# Substitutions in a minibinder against an isochorismatase-like protein

The target is an isochorismatase-like domain-containing protein from Thermodesulfobacteriota.

Target sequence: MQLNCPELLNPRRCSLLVIDPQERLMKAIHKADRVIRNSAVMIHCAKAMEMPIIATTQYVKGLGPFVPELAELLADVICVDKVEFNALANNNVGSILKTLPACVDTLIILGVEAHVCIYQTAVCAIKTGYRPWIVADAVSSRKKRNTELALSRLEAIGASVGPAEMAIYELLGKAGTPTFKALLPHLK

Starting binder: MLSAREFWRELNRLLREYKREAKKLLDEGKYEEANEKAIEYARKIAKLLKEHGVDVELDPEVSEQPTESGKPIRVIMVYIEDGWLTLSRLRR

Structure prediction before any mutation:
Amino acid sequence: MQLNCPELLNPRRCSLLVIDPQERLMKAIHKADRVIRNSAVMIHCAKAMEMPIIATTQYVKGLGPFVPELAELLADVICVDKVEFNALANNNVGSILKTLPACVDTLIILGVEAHVCIYQTAVCAIKTGYRPWIVADAVSSRKKRNTELALSRLEAIGASVGPAEMAIYELLGKAGTPTFKALLPHLK
Amino acid sequence: MLSAREFWRELNRLLREYKREAKKLLDEGKYEEANEKAIEYARKIAKLLKEHGVDVELDPEVSEQPTESGKPIRVIMVYIEDGWLTLSRLRR
């Protein structure tokens, strides 16, 4: 429906949520290398655009630190450890979200698991007035089918779903800018 | 009280400073100094958060670690790995 067509992503209205890319979780994740690679690209993009980034870990004492591939990128990102699957149900995440600029109304979401933390967080985002934008090739689960079912359900309830490159090009808006040039090495 | 934009700029500035100093110390093998730096910046970030209306309580775990002498020592552990910060818990 044209009247309900969502707006293209505006970097000034977005925050990136990086959910639980921890070593002990990622070992069992279907296509973990793809998730890691595309997560890194999205984090580089968010940093180049000075977009707020919030990361979470799930019970870090038991599930360990971020995967080595993302550890340096996330070392200067605020991180909240949680036991809630729905990240927005965590009081610390909720309090930090309230510090975002008032114009931020879109949460770009990536991480694991697609049918657990990603799904529940996106449902809550909708209910609390955010537009979730799910980076489809930067989310996954232990089983491919669970990822597919989660993404299908999220799309059906009004979340935006697309690959990292789609989000990045929406955020960029046009070629040839300093930001575009800074991101080219990560886009190939 | 800072605006939202100023708050995030200052938060990111502190996190970047921490990342640089921690990485330097870790690259030099100065792990205890890196832990001290992490506690220092966790305290600075908690203060910034509190000033902006987010009440953060640092709740380091006390852990007993073995030593070469066989007598354990008590260490305060702020969860810090590979040069990034984890807020252990915020209070309501």

All structures and binding outcomes here come from computation rather than measurement.

## Design 1: F7H, Y79I, E81D, G83I

With these substitutions introduced, predicted affinity falls below that of the starting binder, which remains the parent sequence. H7 keeps F7's contact with target T99, but on strand 2, I79 loses Y79's contact with target V60. Loop residue I83 now meets target N92, which D81 grazes, and the binder shifts. Losing the tyrosine ring may matter, though its effect is not isolated.

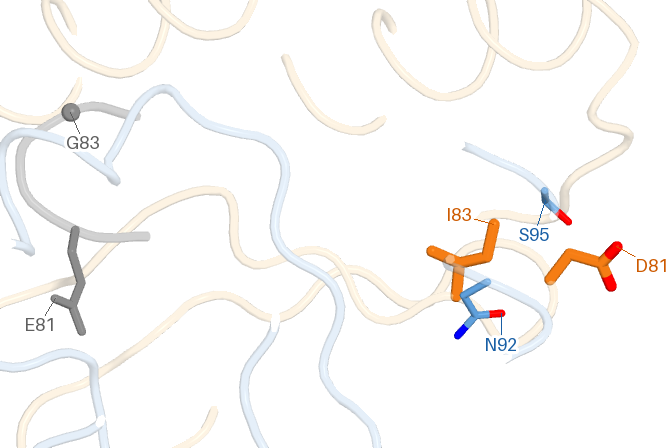
G83I and E81D near target N92 and S95, with the old binder overlaid on the new placement (old side chains gray, new ones orange, target residues blue). Each close-up shows one of several predicted models, with close polar atoms joined by dashes; some don't hold up in repeat predictions, and the text doesn't count them.

## Design 2: L15I, R16E, L90F

This mutant is predicted to be strongly affinity-reducing, and it has no reliable bound structure. In the parent sequence, L15 on helix 1 rests against target D76, V77 and I78, R16 lies against target D76, and L90 makes no lasting contact. Isoleucine may fit poorly, and glutamate could repel the aspartate.

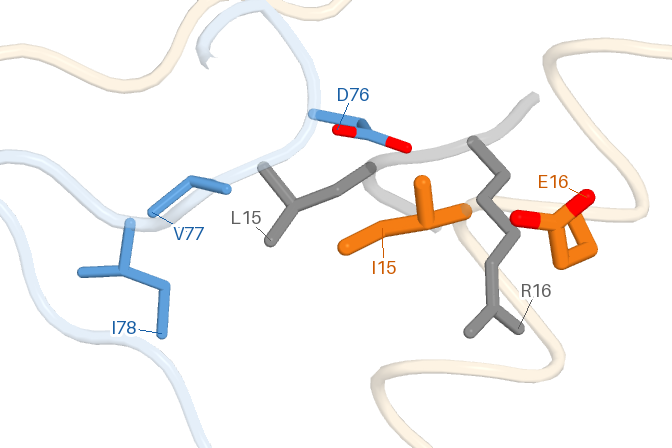
L15I and R16E beside target D76, V77 and I78.

## Design 3: A4Q, V54T, L85W

Applied to this binder, these substitutions are predicted to be highly detrimental, leaving its placement uncertain. Originally, A4 on helix 1 touches target P101, loop residue V54 meets target S95, and L85 on strand 3 grazes target C79. Added bulk at 4 or 85, or polarity at 54, could be responsible.

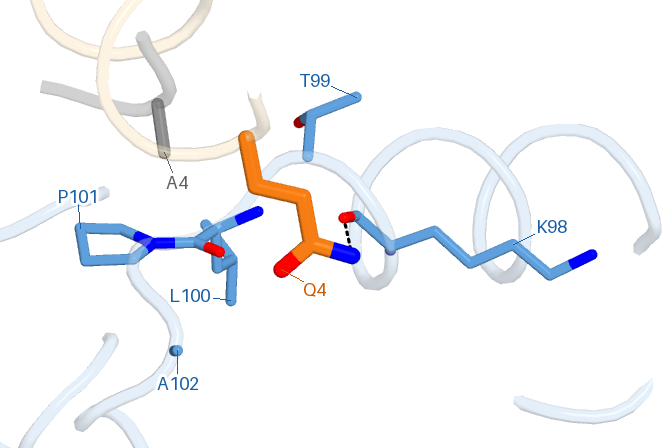
A4Q beside target residues K98 to A102.

## Design 4: S88K

S88K gives roughly the same predicted affinity and is not kept. Neither serine nor lysine at this strand 3 position holds a contact with the target, which probably explains why the added charge matters little.

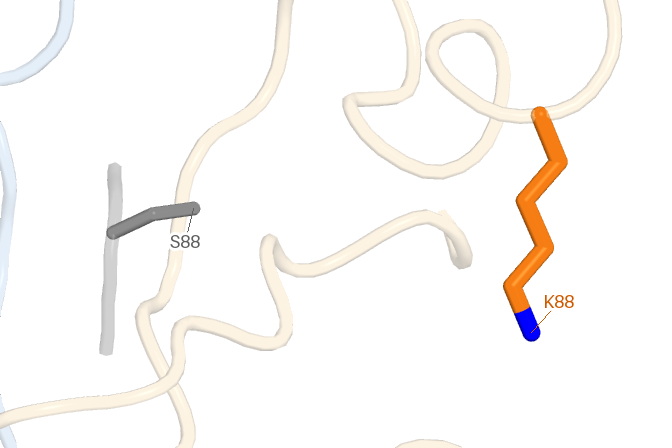
S88K with the binders overlaid and no target residue near enough to draw.

## Design 5: D82I

With D82I introduced, modelled affinity holds about steady, and the parent sequence stays. The loop aspartate has no lasting target contact. Although the binder shifts, isoleucine only brushes target I78, apparently burying too little surface to help.

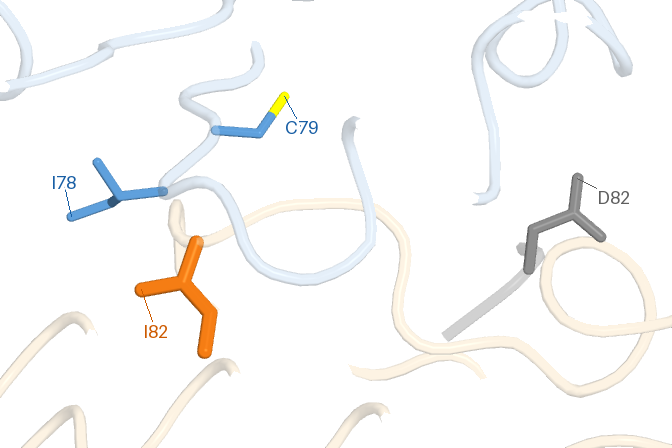
D82I near target I78 and C79, with the binders overlaid.

## Design 6: K19R

The prediction classes K19R as strongly affinity-reducing. K19 on helix 1 lies against target E72, A75 and D76, hydrogen-bonds to the E72 backbone and forms a salt bridge with D76. Arginine keeps that hydrogen bond but moves the salt bridge to E72. Its broad, flat tip may suit this spot less well, though the contacts hardly explain so large a loss.

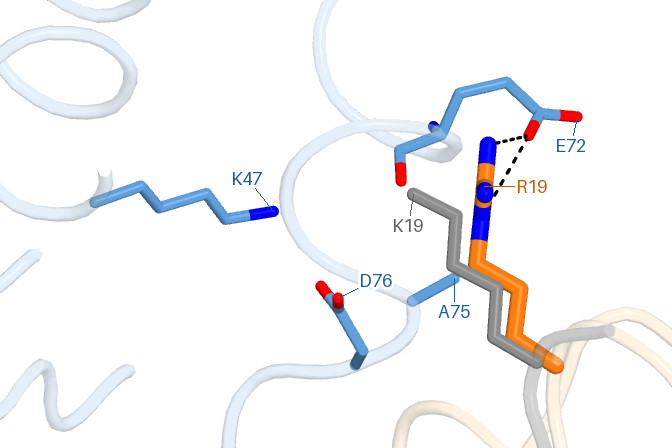
K19R among target K47, E72, A75 and D76.

## Design 7: A4K

A4K is predicted to be about neutral for binding and is not carried forward. Alanine touches only target P101, whereas lysine also reaches target T99 and L100 and hydrogen-bonds to the K98 backbone. The shifted binder gains contacts with target E23 and P65 too. The cost of immobilizing and desolvating a lysine may cancel these gains.

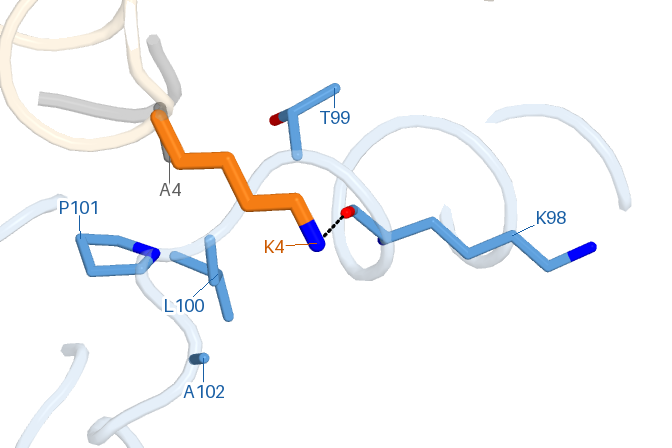
A4K beside target residues K98 to A102.

## Design 8: L15V

L15V brings a large predicted affinity loss, with no dependable bound arrangement. Leucine spans target D76, V77 and I78. Valine is shorter and, like the isoleucine in design 2, branches next to the backbone, so it may both fit this patch poorly and weaken helix 1.

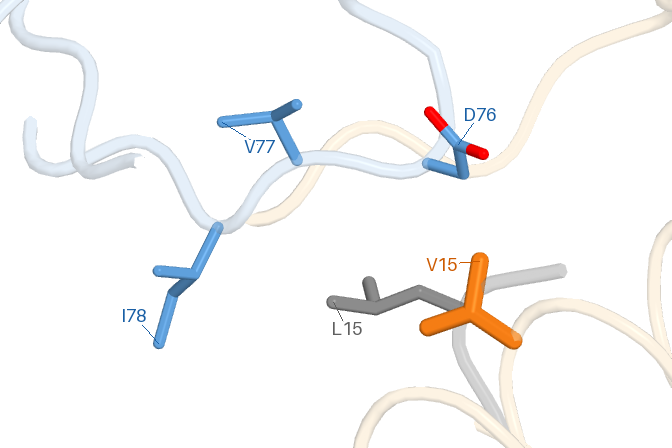
L15V opposite target D76, V77 and I78.

## Design 9: A4N, L15K, K19Y, L90Q

With these substitutions in place, computed affinity falls sharply. N4 hydrogen-bonds to the target backbone at K98 and L100, while Q90 stays out of contact. K15 and Y19 both hydrogen-bond to target D76, but position 15 loses target V77 and I78, and position 19 loses its salt bridge. The binder shifts, and its W8 leaves target I54 and I96. The new hydrogen bonds seem a poor trade for the lost packing and charge pairing.

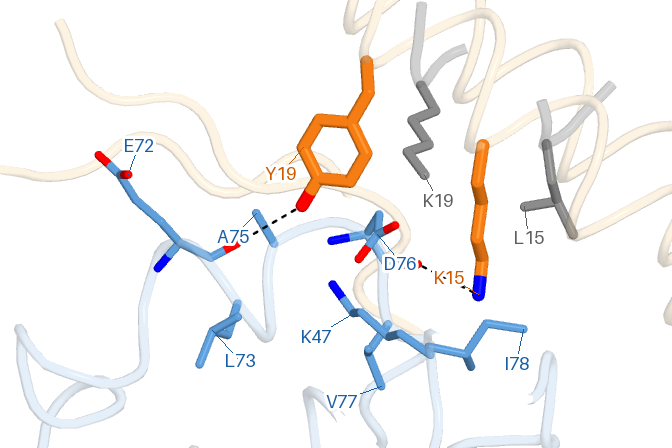
K19Y and L15K near target E72, D76, V77 and I78, with the binders overlaid.

## Design 10: R5G

R5G is classed as strongly affinity-reducing in the prediction, and no convincing complex emerges. Binder R5 sits near the positive charge of target R12, so removing it might look helpful, and that contact does not explain the result. Glycine's flexibility may destabilize the beginning of helix 1.

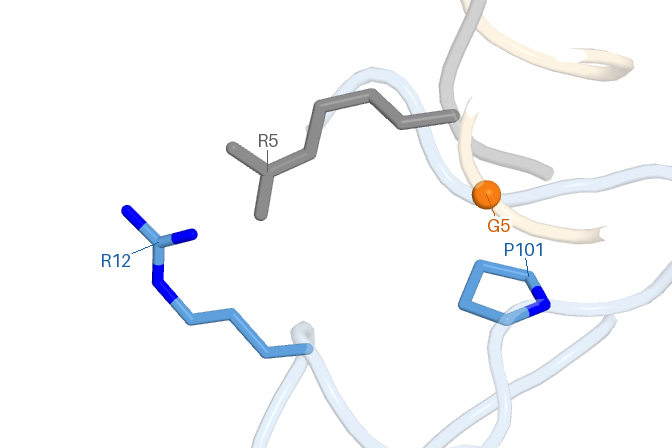
R5G near target R12 and P101.

## Design 11: Y18H, D55N, D59N

Together, these substitutions are predicted to benefit binding, and this becomes the parent sequence. Y18 on helix 1 only grazes target A75, and H18 has no lasting contact. Neither do loop positions 55 and 59, before or after. The binder repositions, however: its E68 backbone hydrogen-bonds to target E23, I73 meets target P65, and R89 meets target F66. The benefit looks indirect, perhaps involving the removal of negative charge, and cannot be assigned to one substitution.

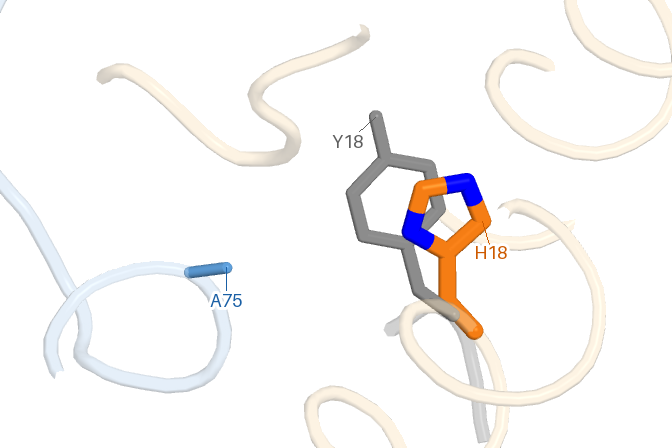
Y18H near target A75.

## Design 12: R16A

R16A leaves predicted affinity about level with the new parent sequence and is not kept. Arginine lies against target D76, which alanine scarcely reaches, so that contact appears dispensable. This suggests that design 2 suffers from something beyond simply losing the arginine.

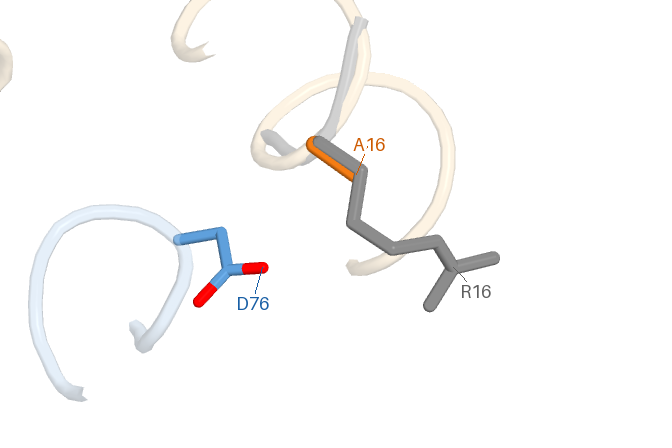
R16A beside target D76.

## Design 13: R5N, F7L, G83L, R89K

With this set introduced, predicted affinity drops steeply, and the binder cannot be placed reliably. In the parent sequence, R5 now hydrogen-bonds to the backbone of target R12 and touches target P101. F7 meets target T99, R89 meets target F66, and G83 skims target N92. Both designs that replace R5 fare badly, but any of these substitutions could contribute here.

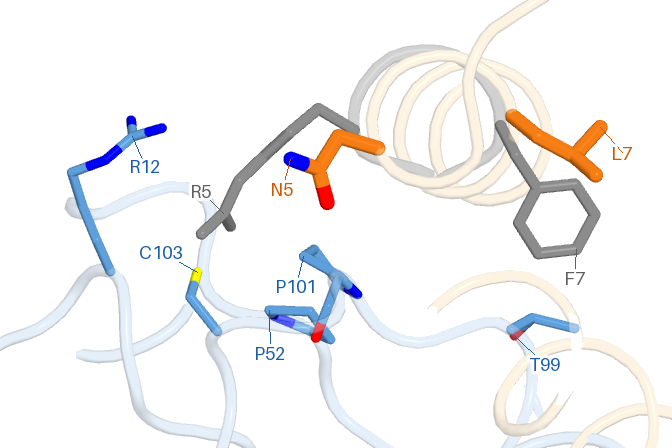
R5N and F7L overlaid on the parent's placement, near target R12, P52, T99 and P101.

## Design 14: A4Y

A4Y is predicted to be affinity-reducing. Tyrosine extends alanine's contact with target P101 to T99 and L100, but binder R5 loses its hydrogen bond to the target R12 backbone. Since lysine is tolerated here in the starting binder, the rigid ring may be more of a problem than size alone.

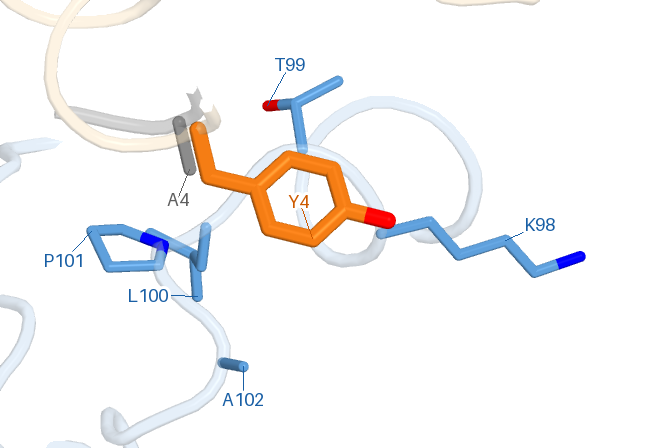
A4Y beside target residues K98 to A102.

## Design 15: V75P

Applied to this binder, V75P is predicted to be beneficial, and it joins the parent sequence. Valine on strand 2 has no lasting contact, whereas proline sits against A71, E72 and A75 on a target helix. The binder shifts so that T67 hydrogen-bonds to target E23, S69 meets target P68, and M77 meets target F66.

In exchange, it gives up E61's salt bridge with target K61, I73's contact with target P65, and W84's backbone hydrogen bond with target D81. Proline's compact ring and restricted backbone may settle this region against the target.

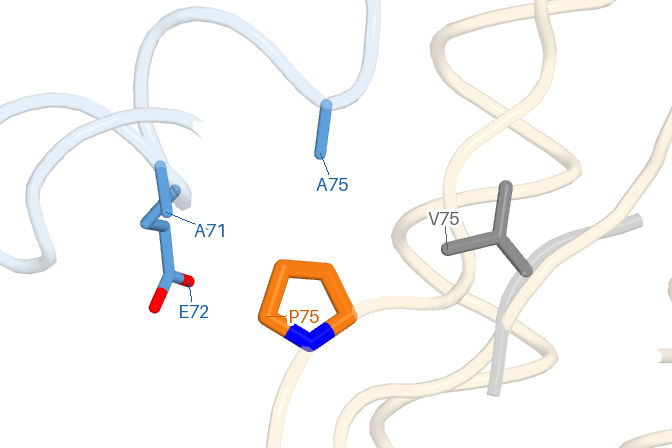
V75P near target A71, E72 and A75, with the binders overlaid.

## Design 16: E64D, P72A, R74G, S88K

This variant gives a predicted affinity gain and becomes the parent sequence. Positions 64 (strand 1), 72 (loop) and 74 (strand 2) hold no target contact before or after, and K88 merely brushes target V60. Elsewhere, K71 gains a salt bridge with target E72 and M77 reaches target A71, while W8 and L11 lose target I78. Changes at 72 and 74 may let the loop adjust, but no substitution can be credited separately.

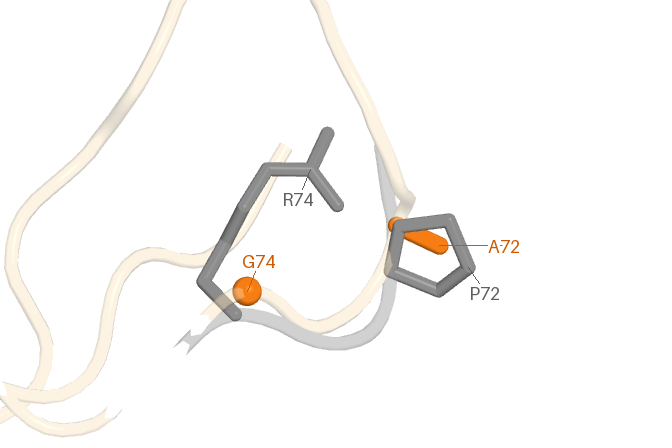
R74G and P72A, with no target residue near enough to draw.

## Design 17: P66Y, M77D, E81R

With these substitutions introduced, modelled affinity falls, and the parent sequence stays. On strand 2, R81 turns a like-charge pairing with target D81 into a salt bridge. However, D77 loses methionine's contacts with target F66, A71, L74 and A75, a nonpolar patch ill suited to a carboxylate. Y66 loses proline's faint contacts, and the shifted binder's T67 and E68 lose their hydrogen bonds to target E23. These losses plausibly outweigh the new salt bridge.

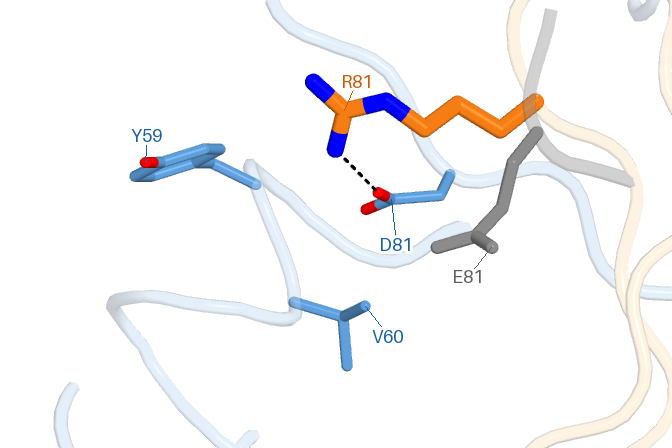
E81R near target Y59, V60 and D81.

## The resulting binder

Design 16 is the best overall, with far better predicted binding than the start. It carries Y18H, D55N, D59N, E64D, P72A, R74G, V75P and S88K.

Final sequence: MLSAREFWRELNRLLREHKREAKKLLDEGKYEEANEKAIEYARKIAKLLKEHGVNVELNPEVSDQPTESGKAIGPIMVYIEDGWLTLKRLRR

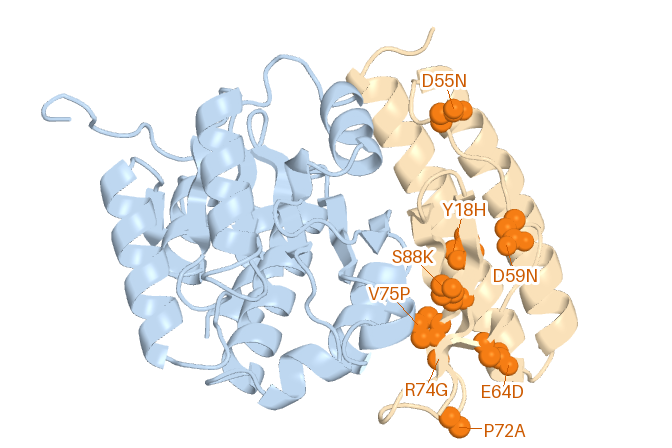
The final complex, with the target pale blue, the binder pale orange and side chains that differ from the start as orange spheres.

## What this target wants from a binder

On helix 1, the predictions favor leucine at 15 against target D76 to I78, lysine at 19 beside target E72 and D76, and arginine at 5 reaching the target R12 backbone. W8, never substituted, appears to be an aromatic anchor against target P52, I96 and L100. Alanine suffices at 4 and 16.

On strand 2, they favor proline at 75 against the target helix and, less certainly, a nonpolar side chain at 77 by target F66 and tyrosine at 79 by target V60. In the final model, binder V78 and I80 also pair their backbones with target C79 and D81. Loop residue E68 forms salt bridges with target R24 and K27, as K71 does with target E72.

The predictions argue against glycine at 5, tyrosine at 4 and probably a negative charge at 77. Even the conservative L15V and K19R are costly, whereas the predicted gains all come from changing positions that had little or no target contact.